# An antibody Fv against an archaeal MoaD/ThiS family protein

The starting design was an antibody Fv modelled against a MoaD/ThiS family protein from an uncultured archaeon.

Target: MERNGTRETGRPGRPDIRLDGRKTAVVGRPGSVRELLALLKISPQEALVRVDGKIRPDGFGLAGAKKVEIIRVVFGG

Starting design: VH: QVQLVQSGGGVVQPGRSLKLSCLASGYTFDLYKMNWVKQRPGRGLEWIGRIRPSNGETHYNQDFKDRFTISRDKSKNTLYLQMNSLRPEDTAVYYCARDTVTGLADWGQGTLVTVSS VL: DIQMTQSPSTLSASVGDRVTITCKASENVDKILSWYQQKPGKAPKLLIYGASSLETGVPSRFSGSGSGTDFTLTISSLQPDDFATYYCGQEYSETDTFGQGTKVEVK

Residues are numbered sequentially along each chain, without an antibody numbering scheme. All structures and effects on binding were computed, and none was measured.

The Fv sat across a target loop and the neighbouring helix. Heavy Leu31 and Tyr32 rested on the helix, where heavy Arg52 and Ser54 engaged target Glu35. Heavy CDR-H3 ran along target Val26 to Gly28, forming backbone hydrogen bonds. Both chains surrounded target Arg29, and the light chain also reached target Arg14.

## Heavy Tyr32Phe

This CDR-H1 mutation was predicted to strengthen binding greatly. Tyrosine had packed against target Ala38 and Leu39 and hydrogen-bonded to the Ala38 backbone. Phenylalanine kept the packing without the bond, suggesting that the hydroxyl cost more to bury than it repaid. The variant became the running best.

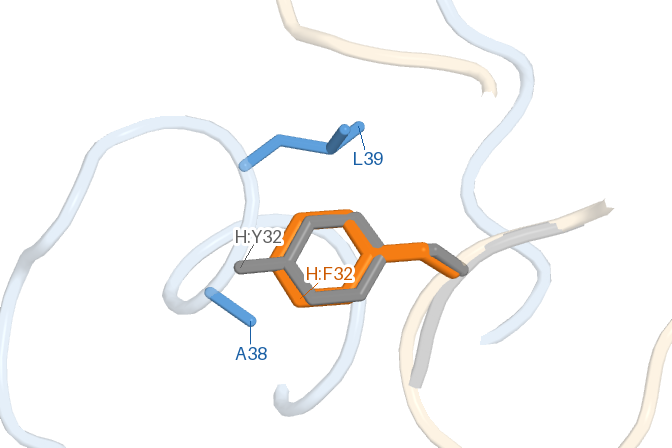
Heavy Tyr32Phe beside target Ala38 and Leu39, with the old side chain gray, the new one orange and target residues blue. Each close-up shows one of several predicted models, with close polar atoms joined by dashes; the discussion ignores those that don't recur across predictions.

## Heavy Thr102Pro

Proline at this CDR-H3 position was computed to be highly unfavorable. Threonine had only grazed target Val27, yet the variant had no reliable pose. Proline restricts the backbone and removes its amide hydrogen, which may have distorted the loop.

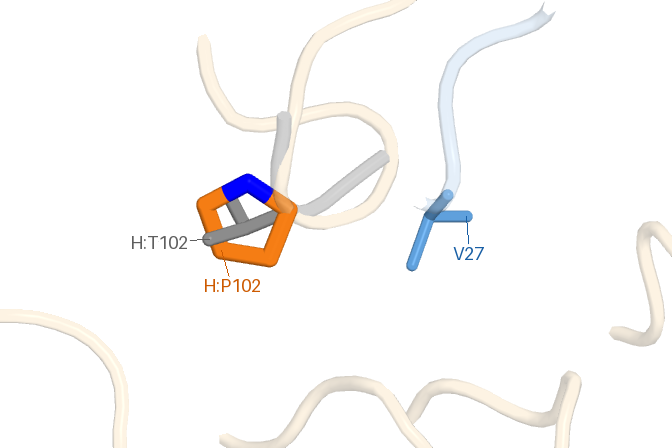
Heavy Thr102Pro near target Val27, with the variant laid onto the earlier design's pose.

## Heavy Gly103Ala

Adding a methyl group here was expected to hurt badly. The CDR-H3 glycine had lain in light contact with target Val27 and Gly28, and with alanine the Fv could not be placed confidently. The loop may need glycine's small size or backbone freedom.

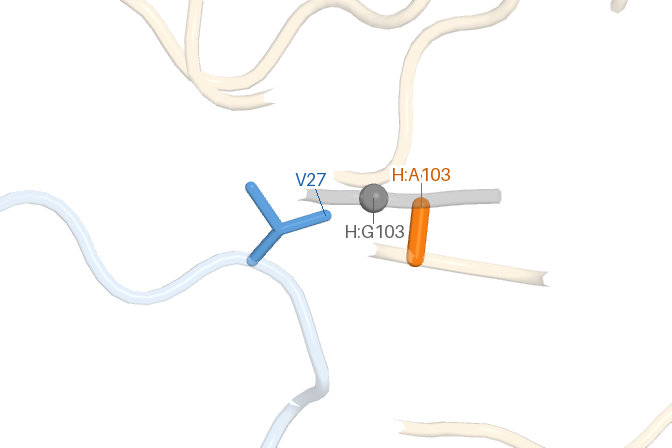
Heavy Gly103Ala near target Val27.

## Light Tyr49Val

This variant was predicted to bind far more weakly. Although a framework residue, the tyrosine had packed against target Val27. Valine gave no dependable pose, perhaps because it was too short to fill that space.

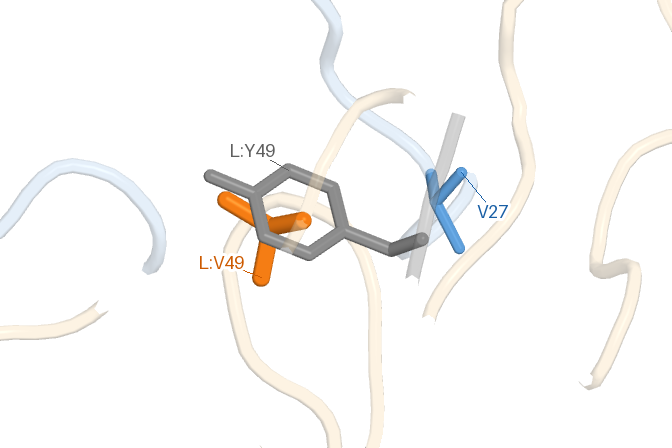
Light Tyr49Val near target Val27.

## Heavy Phe32Glu

Glutamate was computed to be strongly unfavorable. The ring had covered target Ala38 and Leu39, and without it the pose became uncertain. A carboxylate is costly to strip of water and probably suited this nonpolar patch poorly.

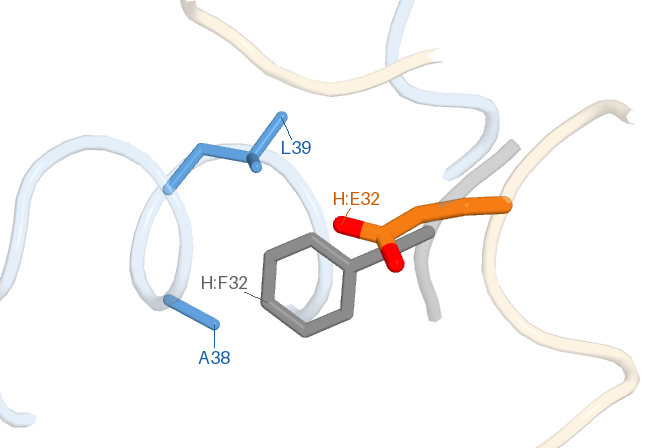
Heavy Phe32Glu beside target Ala38 and Leu39.

## Heavy Lys33Asn

This CDR-H1 mutation was predicted to strengthen binding. Lysine had packed against target Arg29 and hydrogen-bonded to its backbone, and asparagine kept only the bond. Heavy Arg52 gained a bond to the same backbone while losing its packing on target Gly31. A shorter, neutral side chain plausibly eased crowding and repulsion near the arginines. Asn33 joined Phe32 in the running best.

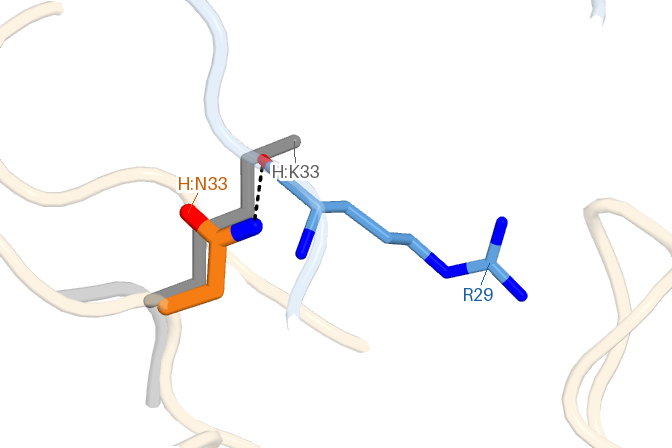
Heavy Lys33Asn beside target Arg29.

## Light Glu91Gln

Neutralizing this CDR-L3 residue left predicted binding about the same. Both side chains packed against target Val27, and the bonds to target Arg14 and Arg29 came from the residue's backbone, which may explain the tolerance. Around Arg29, light Tyr92 gained a backbone hydrogen bond, while heavy Arg50 packing and a light Asp96 salt bridge disappeared. Glu91 was retained.

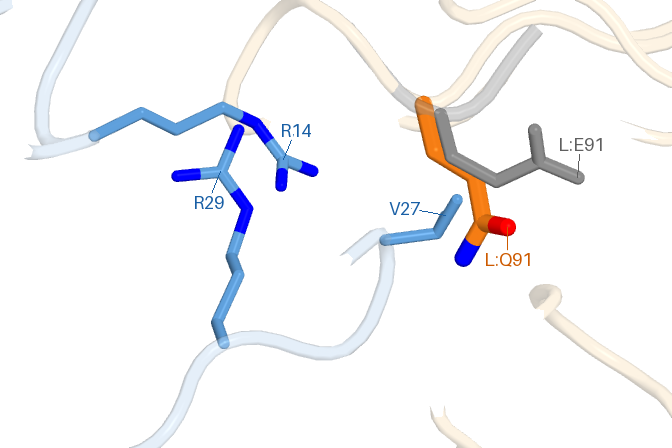
Light Glu91Gln among target Arg14, Val27 and Arg29.

## Heavy Thr100Asn

Asparagine at this CDR-H3 position was expected to hurt. The backbone hydrogen bond with target Gly28 survived, so the contacts did not explain the result. Threonine's branched side chain may have helped shape the loop.

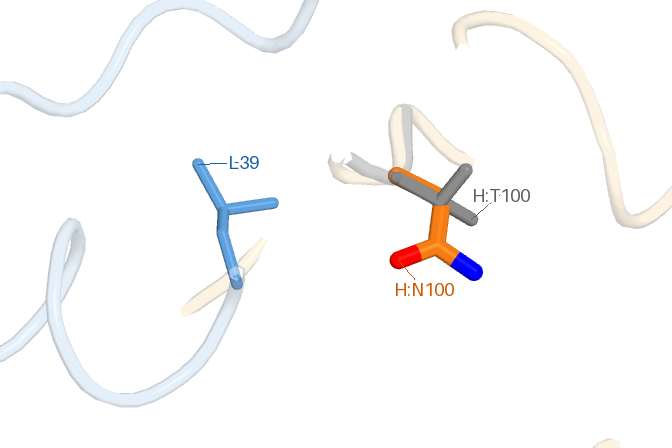
Heavy Thr100Asn near target Leu39.

## Heavy Phe32Leu

The leucine variant was predicted to bind much more weakly. It still packed against target Leu39 but no longer against Ala38. Hydrophobicity alone appeared insufficient, with a flat ring needed to span both residues.

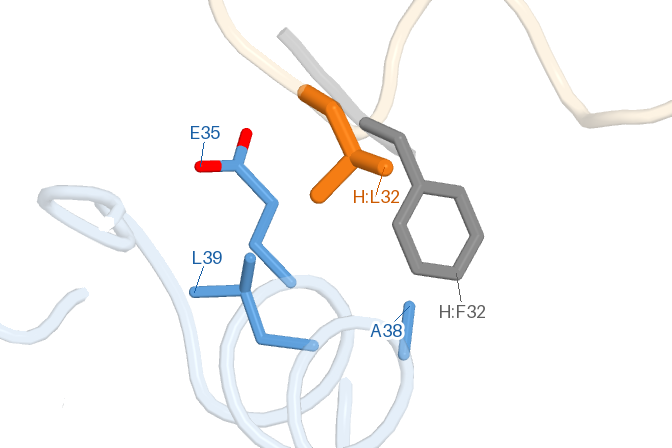
Heavy Phe32Leu near target Glu35, Ala38 and Leu39.

## Heavy Arg52Lys

Despite preserving the charge, this CDR-H2 mutation was predicted to weaken binding sharply. Arginine had formed both a salt bridge with target Glu35 and a hydrogen bond to the target Arg29 backbone. Lysine yielded no trustworthy pose, possibly because its single amine could not replace the broad guanidinium group.

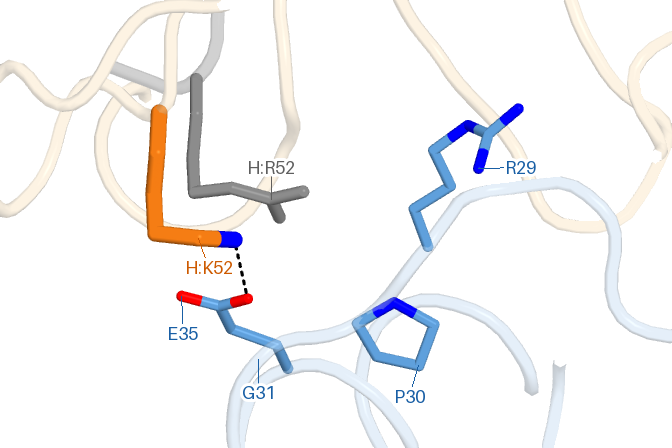
Heavy Arg52Lys near target Arg29, Pro30, Gly31 and Glu35.

## Heavy Thr100Gln

Glutamine was computed to be very unfavorable. The backbone bond with target Gly28 again remained, but light Glu94 lost its salt bridge with target Arg29. Both amides fared worse than threonine, the longer one more so, hinting at a preference for a compact side chain.

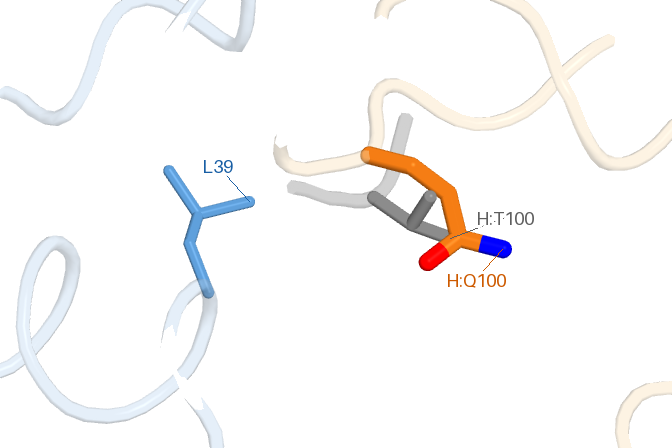
Heavy Thr100Gln near target Leu39.

## Heavy Phe32Tyr

Restoring tyrosine, now beside heavy Asn33, was predicted to weaken binding. The hydrogen bond to the target Ala38 backbone returned, and packing on Ala38 and Leu39 persisted. At target Arg29, light Tyr92 gained a backbone bond and light Asp96 lost its salt bridge. The hydroxyl again seemed a net cost, and Phe32 stayed.

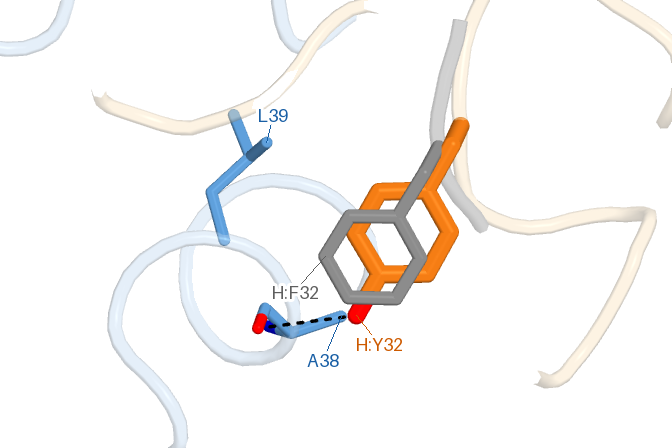
Heavy Phe32Tyr beside target Ala38 and Leu39.

## Heavy Asn33Asp

This mutation was expected to hurt severely. Asparagine had hydrogen-bonded to the target Arg29 backbone, whereas aspartate left the pose unresolved. Aspartate cannot donate a side-chain hydrogen bond as asparagine and lysine can, and that may have outweighed any attraction to the arginine.

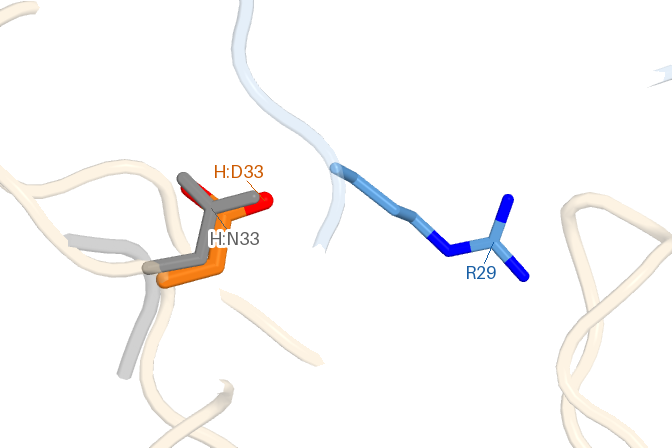
Heavy Asn33Asp near target Arg29.

## Heavy Gly56Asn

This CDR-H2 mutation was computed to be roughly neutral. Neither residue made a lasting contact with the target, consistent with a position outside the interface. Gly56 was kept.

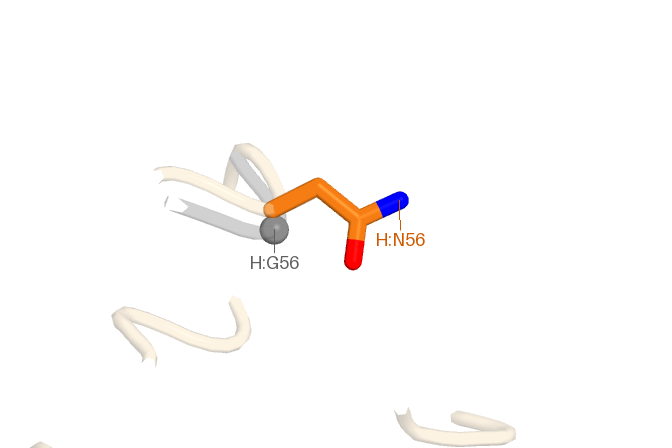
Heavy Gly56Asn, with no target residue close enough to be drawn.

## Light Glu94Trp

With tryptophan in CDR-L3, the Fv was predicted to bind more tightly. Glutamate's salt bridge with target Arg29 gave way to packing against target Gly13 and Arg29. An indole can lie against both exposed backbone and arginine, which may have repaid the lost charge pair.

The surroundings changed too. Light Tyr92 gained a hydrogen bond to the target Gly10 backbone, and heavy Arg52 gained packing on target Gly31 and Glu35. Target Arg29 lost its contacts from heavy Arg50 packing, the heavy Arg52 hydrogen bond and the light Asp96 salt bridge. Trp94 was carried into the running best.

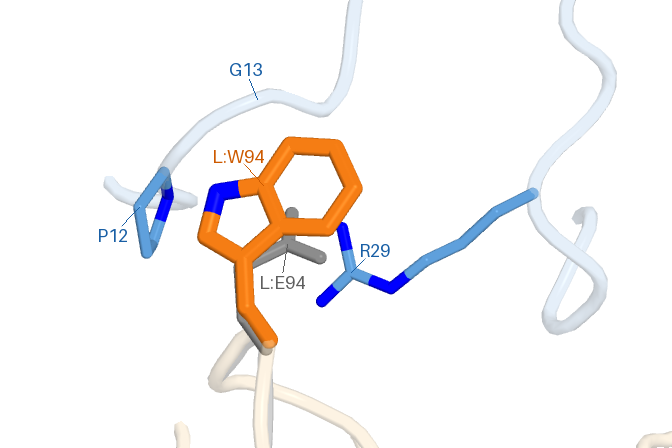
Light Glu94Trp beside target Pro12, Gly13 and Arg29.

## Heavy Val101Asn

This CDR-H3 mutation was computed to be unfavorable. Asparagine kept valine's packing on target Val26 and Leu39 and its backbone bond with target Val27, but the pose shifted. Heavy Asn33, Arg50 and Arg52 gained contacts at target Gly28 and Arg29, while Arg52 left target Gly31. Light Asp30 lost a salt bridge with target Arg11, and light Tyr92 its bond to target Gly10. A polar amide probably sat poorly between two hydrophobic side chains.

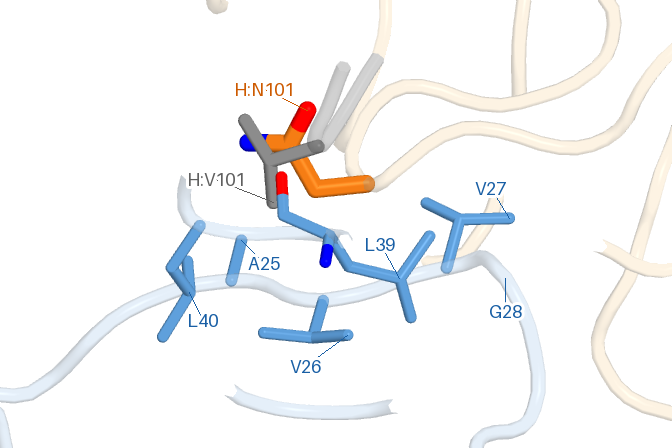
Heavy Val101Asn near target Val26, Val27, Gly28 and Leu39.

## Heavy Ser54Lys

Lysine at this CDR-H2 position made little difference to predicted binding. Serine had hydrogen-bonded to target Glu35, which lysine merely brushed, and heavy Arg52 lost its packing on that residue. The serine's bond thus appeared dispensable, but the added charge brought no new salt bridge. Ser54 remained.

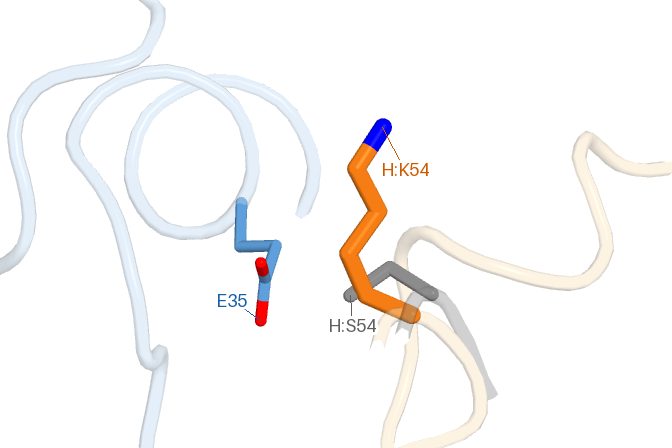
Heavy Ser54Lys near target Glu35.

## Heavy Leu31Ala

Shortening this CDR-H1 side chain was predicted to weaken binding greatly. Leucine had packed against target Arg34 and Ala38, and the alanine variant had no convincing pose. A methyl group was probably too small to cover that part of the helix.

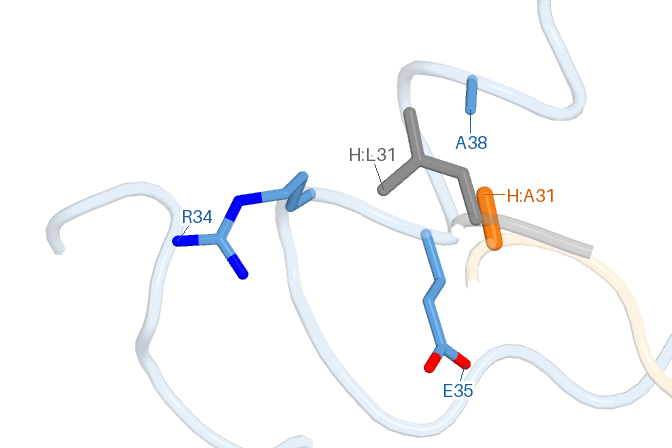
Heavy Leu31Ala near target Arg34, Glu35 and Ala38.

## The resulting design

The best design overall combined heavy Tyr32Phe/Lys33Asn with light Glu94Trp. It had a confidently modelled interface and was predicted to bind far more tightly than the starting design.

Final design: VH: QVQLVQSGGGVVQPGRSLKLSCLASGYTFDLFNMNWVKQRPGRGLEWIGRIRPSNGETHYNQDFKDRFTISRDKSKNTLYLQMNSLRPEDTAVYYCARDTVTGLADWGQGTLVTVSS VL: DIQMTQSPSTLSASVGDRVTITCKASENVDKILSWYQQKPGKAPKLLIYGASSLETGVPSRFSGSGSGTDFTLTISSLQPDDFATYYCGQEYSWTDTFGQGTKVEVK

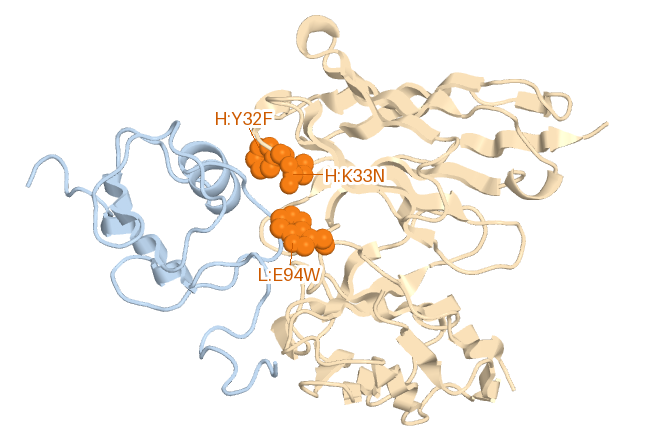
The whole final complex, with the target pale blue, the binder pale orange and the side chains that differ from the start shown as orange spheres.

## What the predictions favor

On the target helix, the predictions favored nonpolar cover: leucine at heavy 31 against target Arg34 and Ala38, and phenylalanine at heavy 32 across target Ala38 and Leu39. At heavy 32, tyrosine was inferior, and leucine and glutamate much more so. Target Glu35 was better served by arginine than by lysine at heavy 52.

Along target Val26 to Gly28, they favored backbone pairing with an unaltered CDR-H3: compact threonine at heavy 100, hydrophobic valine at 101, no proline at 102 and glycine at 103. The tyrosine at light 49 also appeared important beside target Val27.

Around target Arg29, they favored a neutral hydrogen-bond donor at heavy 33 and a large aromatic at light 94, over acids at either position. Light 91, heavy 54 and heavy 56 each tolerated the one substitution tried. The main things to avoid were trimming the hydrophobic side chains, putting polar groups against the nonpolar patch, and assuming that an extra hydrogen bond or an opposite charge would improve predicted binding.